Shaping a minibinder against the sulfur reduction protein DsrE

Our target is the sulfur reduction protein DsrE: MSDLKLVLHVSEADRWHAALGNLVNLTALDDVPDVRVVANGSAVYVLQGEHDQLSHMAKAAAKGVVFQVCQNSLKAHDIPEKALPEWAATVPNGVLALAEAQQGGFAYIKP

We start from this 85-residue minibinder: SPEEDESYLRKLLMVYGILVRGLINLVRKYREKQEELAEAKEDPDDVEEIKEELKDLIRRYIEQQQNVEKTLEKIQRQLERMRRQ

Structure prediction before any mutation:
């Protein structure tokens, strides 16, 4: 198992395409790193309903990628937490989650 | 600012497109499941399972329609706000 830890920060709805490409490549490695995704800002809009990007996220989650969603961003966009897929966790503040991951040795990547 | 307002509108429109595509995919899944039902006529357990899956797809379609409508409402509010400036 890789000792690399990566936290991907997705803050805009139109950046999921790039982030998902990164997740596909990272989870296809022989030695998969510990990968976390923090979503805040307008990126949280994509985390509701049913669509292909959510299906790709679910596949990444099944491979061990941890998805953390900013509660403050959900509130700002009037999205209830129950609208999120069951594999996504919420955190009170996305910026703090990013800081905590980096203090824990995660390399910060913004796709 | 006008630039920030336009950027937000573009993001909402992109999300709207993603959700509508999801709605179209649910229609496709429903049609595919209906074909399975036509092929499974001789096994009552298979028929009942397929019927339950069809009911689930209808429920999911209705829920997705609500997501599309909510996003459209946000787009309409954003356009109204930008017009008043």
């Amino acid at each position: 198992m890789s000792d690399l830890k990566l936290v991907l920060h997705v803050s805009e709805a139109d950046r999921w395409h790039a982030a998902l490409g990164n997740l596909v490549n990272l989870t296809a490695l022989d030695d998969v790193p510990d990968v976390r995704v923090v979503a805040n800002g307008s990126a949280v809009y994509v985390l509701q309903g049913e669509h292909d990007q959510l299906s790709h996220m679910a596949k990444a989650a099944a491979k061990g990628v941890v998805f953390q969603v900013c509660q403050n961003s959900l509130k700002a966009h009037d999205i209830p937490e129950k609208a999120l897929p069951e594999w996504a966790a919420t955190v009170p503040n996305g910026v703090l989650a990013l800081a905590e991951a980096q203090q824990g040795g995660f390399a910060y990547i913004k796709p | 600012s006008p630039e920030e307002d336009e950027s937000y509108l573009r993001k909402l429109l992109m999300v709207y497109g993603i959700l509508v595509r999801g709605l179209i995919n649910l229609v496709r899944k429903y049609r595919e499941k209906q074909e399975e039902l036509a092929e499974a006529k001789e096994d009552p357990d298979d028929v009942e399972e397929i019927k339950e899956e069809l009911k689930d797809l209808i429920r999911r379609y209705i829920e997705q329609q609500q997501n599309v409508e909510k996003t459209l409402e946000k787009i309409q509010r954003q356009l109204e706000r930008m017009r008043r400036q």

The site on the target combines helical residues, including A13, D14, S42, Y45, V46 and H77, with loop residues, including E12, Q48 through H51, and D78. The binder meets it with two helices. The first lays Y8, L12 and V15 against the target's Y45 and runs alongside E12, D14 and H51. The second reaches the target's E50 with R60 and Q64, and its Y45 with K74.

Every structure and binding effect we'll see is computed, and none is measured. Each candidate is compared with the baseline, meaning the best design so far. Substitutions always refer to the binder.

We begin with R10->K, at a first-helix position that makes no steady contact with the target. This candidate is predicted to preserve affinity. The lysine makes no steady contact either, and it keeps the positive charge, so little changes. The baseline stays.

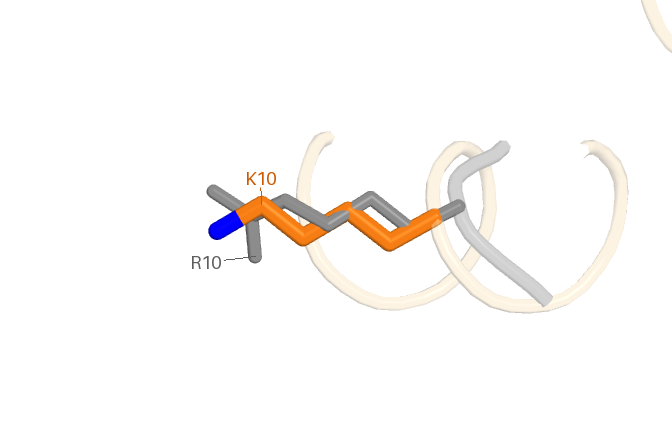
R10->K, with no target residue near enough to draw; these close-ups show old side chains in gray, new ones in orange and target residues in blue. Dashes in these pictures mark polar contacts in a single prediction; the description keeps to bonds found in a majority of the models.

Next is R77->E, on the binder's second helix, where the arginine has no lasting contact with the target. In the model, this variant outperforms the baseline, and we carry it forward. The glutamate also stays clear, and the binder's K74 stops resting against the target's Y45. The contacts don't explain the gain, though reversing a charge could affect the helix or longer-range electrostatics.

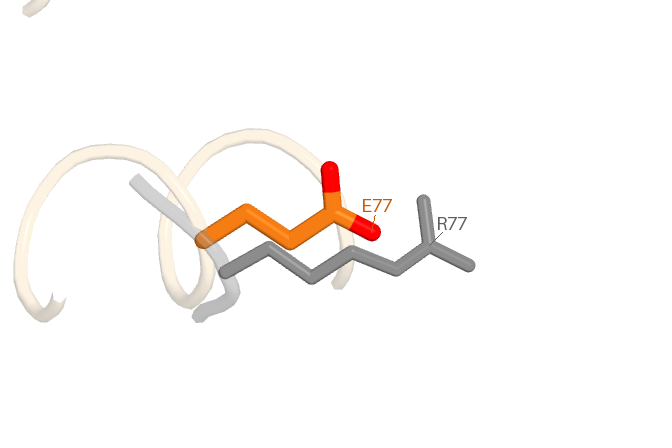
R77->E, with no target residue within drawing range.

Now take L19->H + L26->Y, both on the first helix. L19 grazes the target's Q48, G49 and H51, and L26 grazes E50. If the binder takes on this pair, its engagement will likely be severely impaired, so we drop it. The model can no longer place the binder with confidence. Aromatic rings with polar groups may fit poorly beside this loop, but we can't tell which one is responsible.

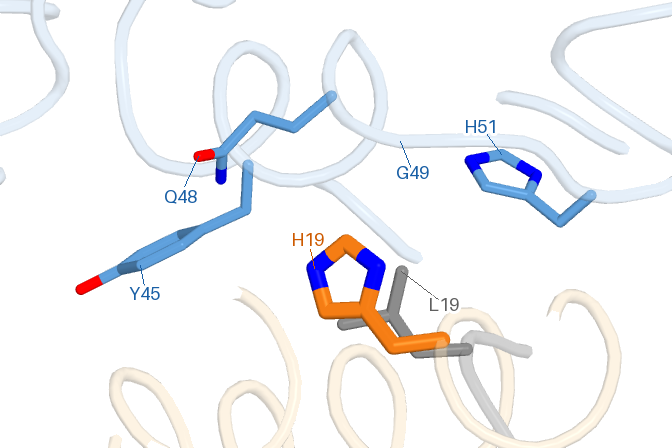
L19->H beside the target's Y45, Q48, G49 and H51.

With M14->V, we change a first-helix methionine that lies against the target's A13 and D14. Once valine is introduced, the design becomes a tighter binder by prediction, and it is our new baseline. Valine keeps the contact with D14 and gives up A13. Perhaps a compact side chain suits this spot because it has less flexibility to lose on binding.

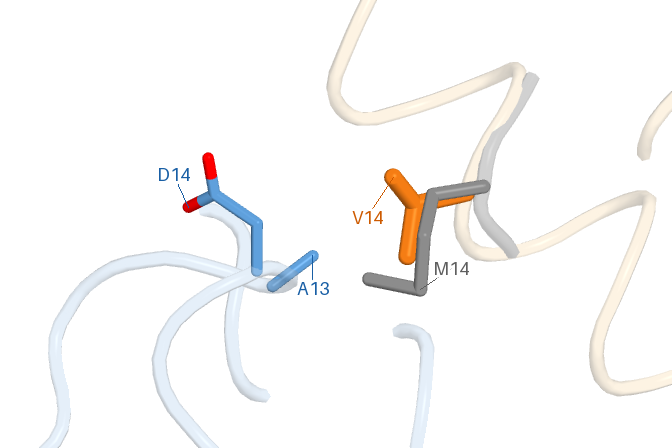
M14->V with the target's A13 and D14.

On the second helix, N67->L replaces an asparagine that only brushes the target's Q48 and G49. Modeling suggests a large gain in affinity, and we keep it. The leucine settles against Q48. Elsewhere, the binder's I18 gains contact with V46, R60 leans on E50, and K70 hydrogen-bonds to the backbone of D78, while Q64 loses its packing with E50. Leucine favors helices and can cover the nonpolar stem of a glutamine, which plausibly seats the whole helix better.

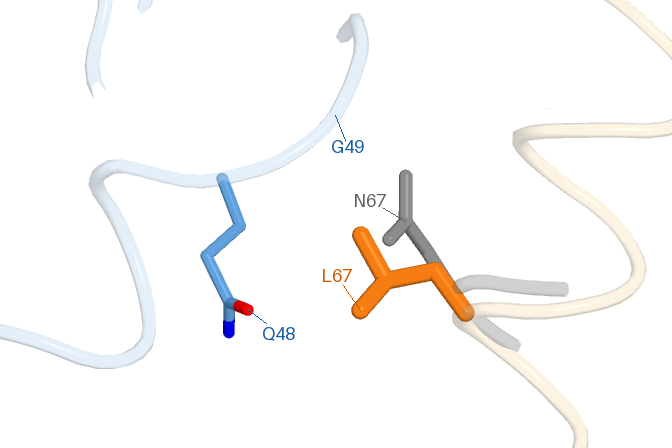
N67->L with the target's Q48 and G49.

D45->P alters a second-helix aspartate of the binder that has no steady partner on the target. This substitution is predicted to leave affinity about where it is, and we don't adopt it. The proline is also out of contact. Proline often disrupts helices, but this position, remote from the interface, apparently tolerates it.

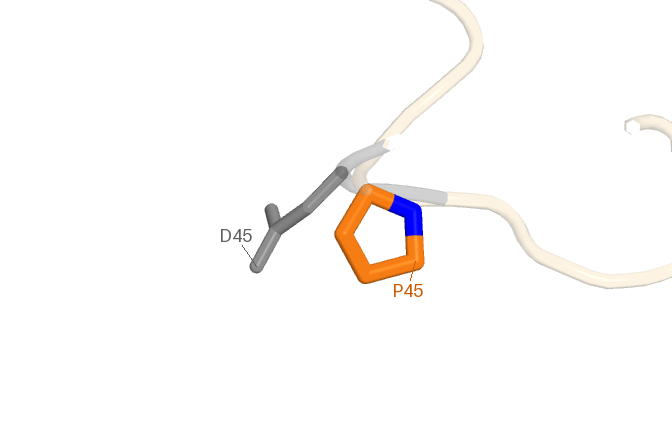
D45->P, with no target residue close enough to show.

Now for Y8->M. In the baseline, this first-helix tyrosine nestles against the target's Y45 and H77 and hydrogen-bonds to both. The variant's computed binding parallels the baseline, which stays in place. Methionine only skims H77, so the tyrosine's hydrogen bonds appear less important than the structure would suggest.

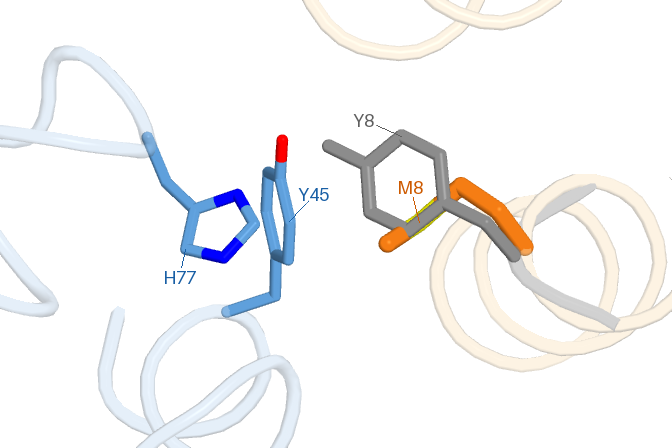
Y8->M with the target's Y45 and H77.

I18->M changes a first-helix isoleucine that sits against the target's V46 and H51. With methionine there, engagement will likely be impaired, so isoleucine stays. Methionine keeps both neighbors and extends to Q53. The binder's L26 now presses on E50, while R60 loses its packing there. The longer chain may nudge the binder out of position, even as it touches more of the target.

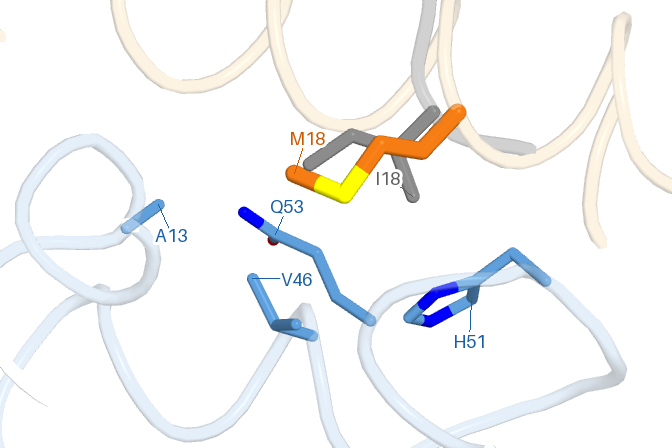
I18->M among the target's A13, V46, H51 and Q53.

Consider K11->I, also on the first helix. The lysine lies along the target's E12 and D14 and forms salt bridges with both. After this substitution, the design is expected to be a weaker binder, and we set it aside. Isoleucine makes only glancing contact with E12, A13, D14 and S42. The binder's Y8 also loses H77, and I18 loses V46. A hydrocarbon side chain probably leaves this acidic patch without the polar partner it needs.

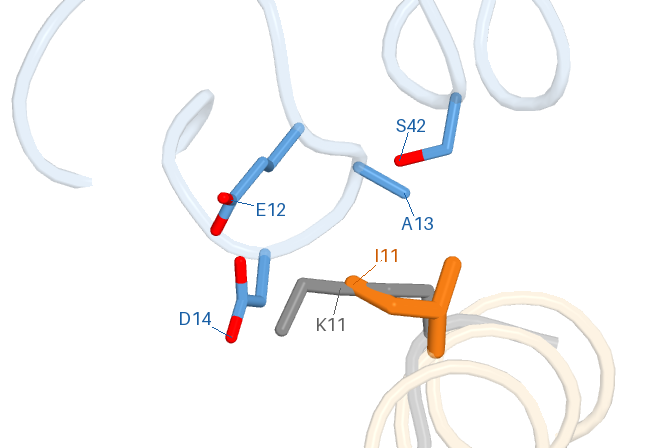
K11->I with the target's E12, A13, D14 and S42.

Q64->Y replaces the second-helix glutamine that hydrogen-bonds to the backbone of the target's E50. Modeling suggests that the binder loses a great deal of affinity, so we retain glutamine. No reliable bound arrangement emerges. A slender amide can approach a loop backbone closely, and a tyrosine ring may be too bulky to do the same.

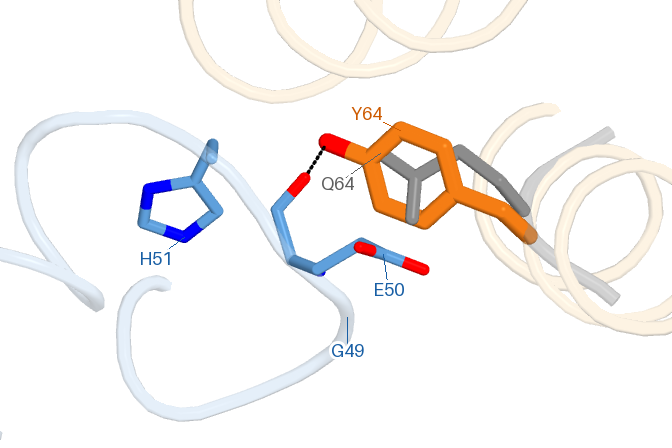
Q64->Y beside the target's G49, E50 and H51.

Y8->H + R60->N involves both helices. Y8 engages the target's Y45 and H77, while R60 rests on E50 and forms a salt bridge with it. The pair is predicted to reduce affinity sharply, and we discard it. Histidine holds no steady contact, and the short, neutral asparagine hardly reaches E50. The binder's K29 picks up a salt bridge to E50, evidently without making up the loss. Since methionine is tolerated at position 8, losing R60 is a reasonable suspect, but neither substitution is tested alone.

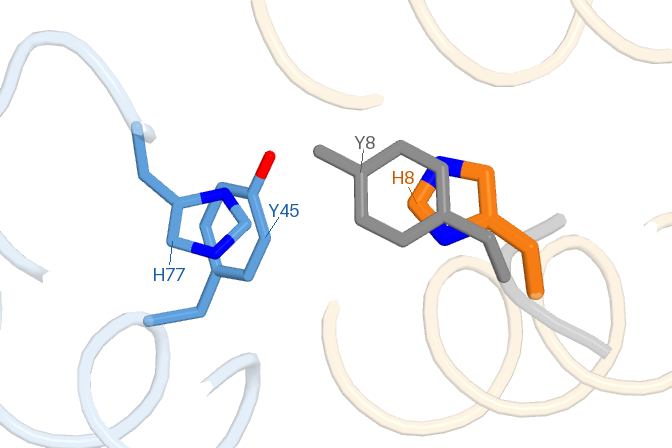
Y8->H with the target's Y45 and H77.

V15->A trims a first-helix valine that touches the target's Y45. In the calculation, this variant binds on a par with the baseline, so valine remains. Alanine still reaches Y45, which suggests that the helix runs close enough for a methyl group to do the job.

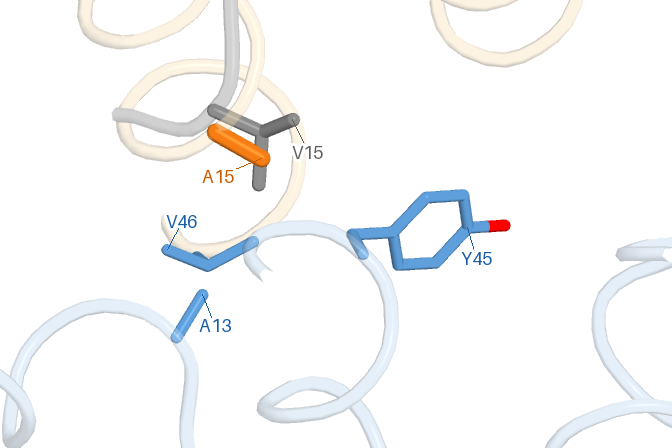
V15->A with the target's A13, Y45 and V46.

With Y8->R, we return to the tyrosine that engages the target's Y45 and H77. If the binder takes on arginine, its engagement will likely suffer, and we leave it out. Arginine finds no steady partner, and the binder's K11 loses its salt bridge to D14. Given the result with methionine, the lost hydrogen bonds alone seem an unlikely cause. A charged group may be less welcome here than a neutral, largely nonpolar one.

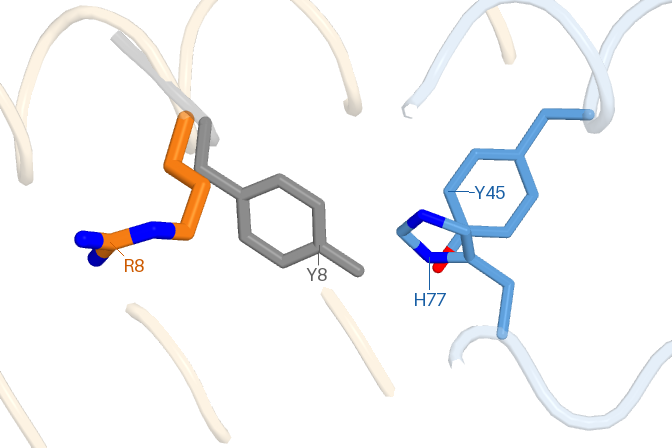
Y8->R with the target's Y45 and H77.

V15->F + L19->N changes neighboring turns of the first helix. V15 touches the target's Y45, and L19 lightly brushes Q48 and H51. Together these make a far weaker binder by prediction, and the baseline holds. Phenylalanine spreads across Y45, V46 and Q48, while asparagine only skims the loop from Q48 to H51. The binder's K11 gains contact with A13 and Q64 with E50, but Y8 loses its hydrogen bond to H77. The ring may crowd a close fit, the asparagine may remove useful nonpolar surface, or both.

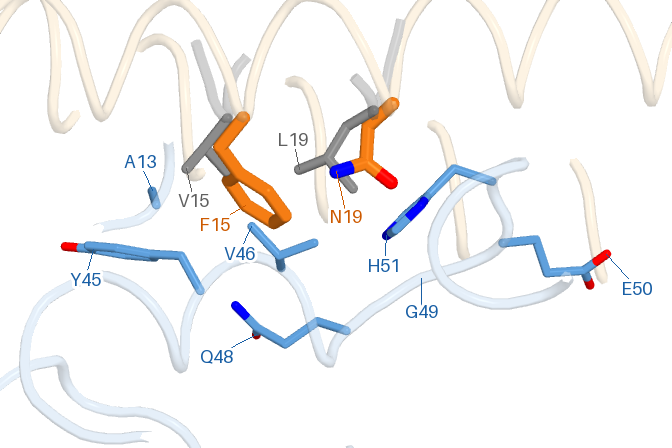
V15->F + L19->N with the target's A13, Y45, V46, Q48, G49, E50 and H51.

Next comes K11->Q + T71->I. K11 makes salt bridges to the target's E12 and D14, while T71, on the second helix, has no steady contact. Modeling suggests that the binder gains affinity, and this pair enters the baseline. Glutamine lies against E12, D14 and S42, hydrogen-bonding to the backbone of A13 and D14 and to D14 itself. Isoleucine covers part of Y45. The binder's V14 also reaches A13, while K70 lets go of the D78 backbone. Hydrogen bonds apparently can stand in for the salt bridges, though the gain could come from either substitution or both.

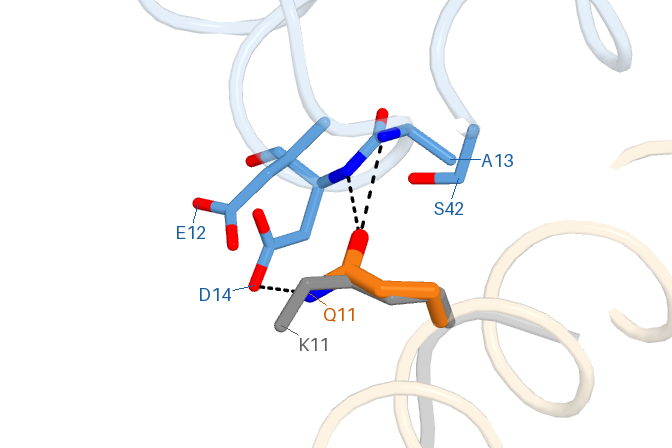
K11->Q with the target's E12, A13, D14 and S42.

I18->V shortens the isoleucine lying against the target's V46 and H51. This is predicted to preserve affinity, and we stay with isoleucine. Valine keeps H51 and loses V46. Taken with the methionine result, this suggests that a compact, branched shape matters more than reach.

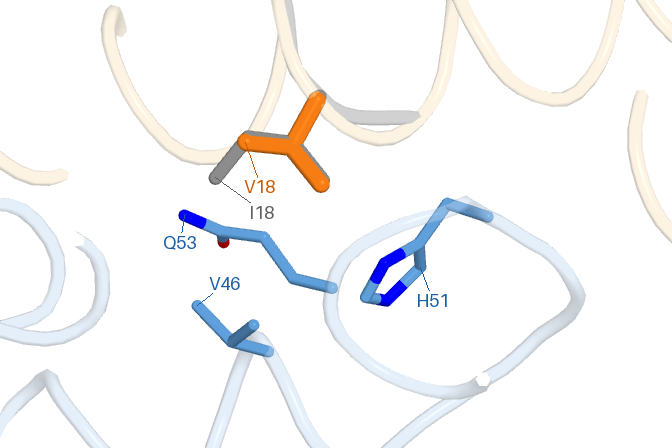
I18->V with the target's V46, H51 and Q53.

In Q11->L + I18->L, we replace the glutamine hydrogen-bonded to the target's A13 and D14, and the isoleucine against V46 and H51. The variant's modeled binding underperforms the baseline, so we pass on it. L11 contacts E12, A13 and D14 without hydrogen bonds, and L18 extends to Q53, as methionine does. The binder's R10 gains a salt bridge to D14, but Y8 loses H77 and its packing with Y45. Both substitutions echo earlier unfavorable ones, so either could contribute.

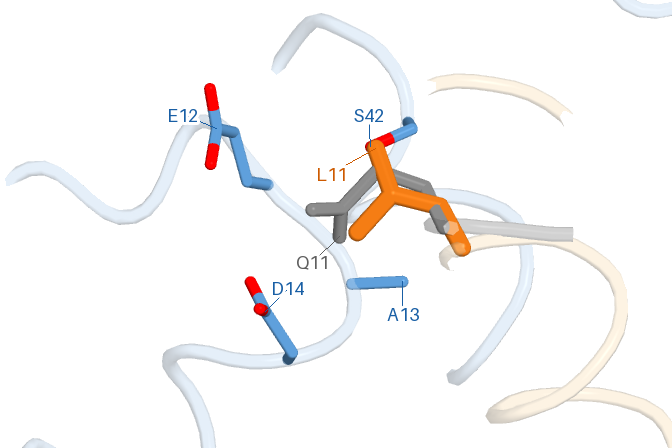
Q11->L with the target's E12, A13, D14 and S42.

L12->I swaps a first-helix leucine resting on the target's Y45 for its isomer. By prediction, the result is neither a tighter nor a weaker binder, and leucine stays. Isoleucine maintains the Y45 contact, although the binder's V14 slips away from A13. Either nonpolar shape seems adequate.

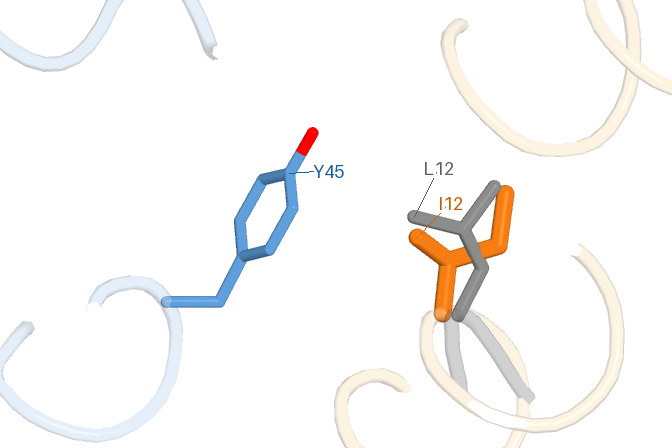
L12->I with the target's Y45.

The best design overall therefore carries K11->Q + M14->V + N67->L + T71->I + R77->E. It is predicted to bind far better than the starting design, and the model is confident of its interface.

Here is its sequence: SPEEDESYLRQLLVVYGILVRGLINLVRKYREKQEELAEAKEDPDDVEEIKEELKDLIRRYIEQQQLVEKILEKIQEQLERMRRQ

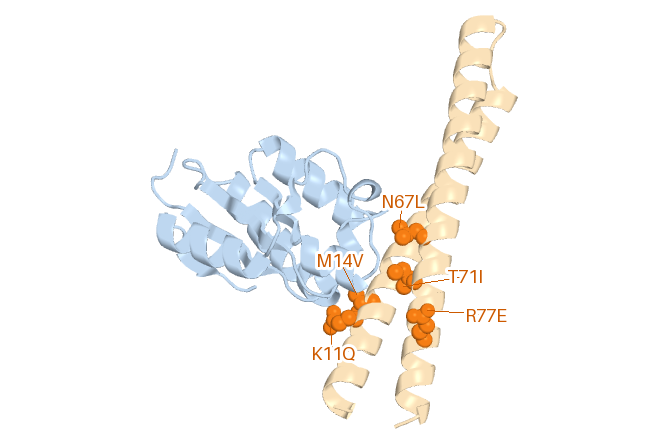
The whole final complex, with the target in pale blue, the binder in pale orange and side chains that differ from the start as orange spheres.

So what does this target want? The predictions favor nonpolar cover around its Y45, supplied by the binder's Y8, L12, V15 and I71, with K74 lying alongside and forming a salt bridge to the target's D78. Position 8 accepts tyrosine or methionine, position 12 leucine or isoleucine, and position 15 valine or alanine. Leucine at 67, against the target's Q48, gives the largest predicted gain. Compact, branched side chains suit position 14, beside the target's A13 and D14, and position 18, beside its H51.

Around those nonpolar contacts, the predictions favor polar partners: glutamine or lysine at 11 for the target's E12 and D14, glutamine at 64 for the backbone of E50, and probably arginine at 60 for its charge. Glutamate at 77 is favored too, without any steady contact.

They argue against a purely nonpolar residue at 11, arginine at 8, a longer reach at 18 and a bulky ring at 64. Polar replacements at 19 and large rings at 15 or 26 also deserve caution, although the evidence there comes only from paired substitutions.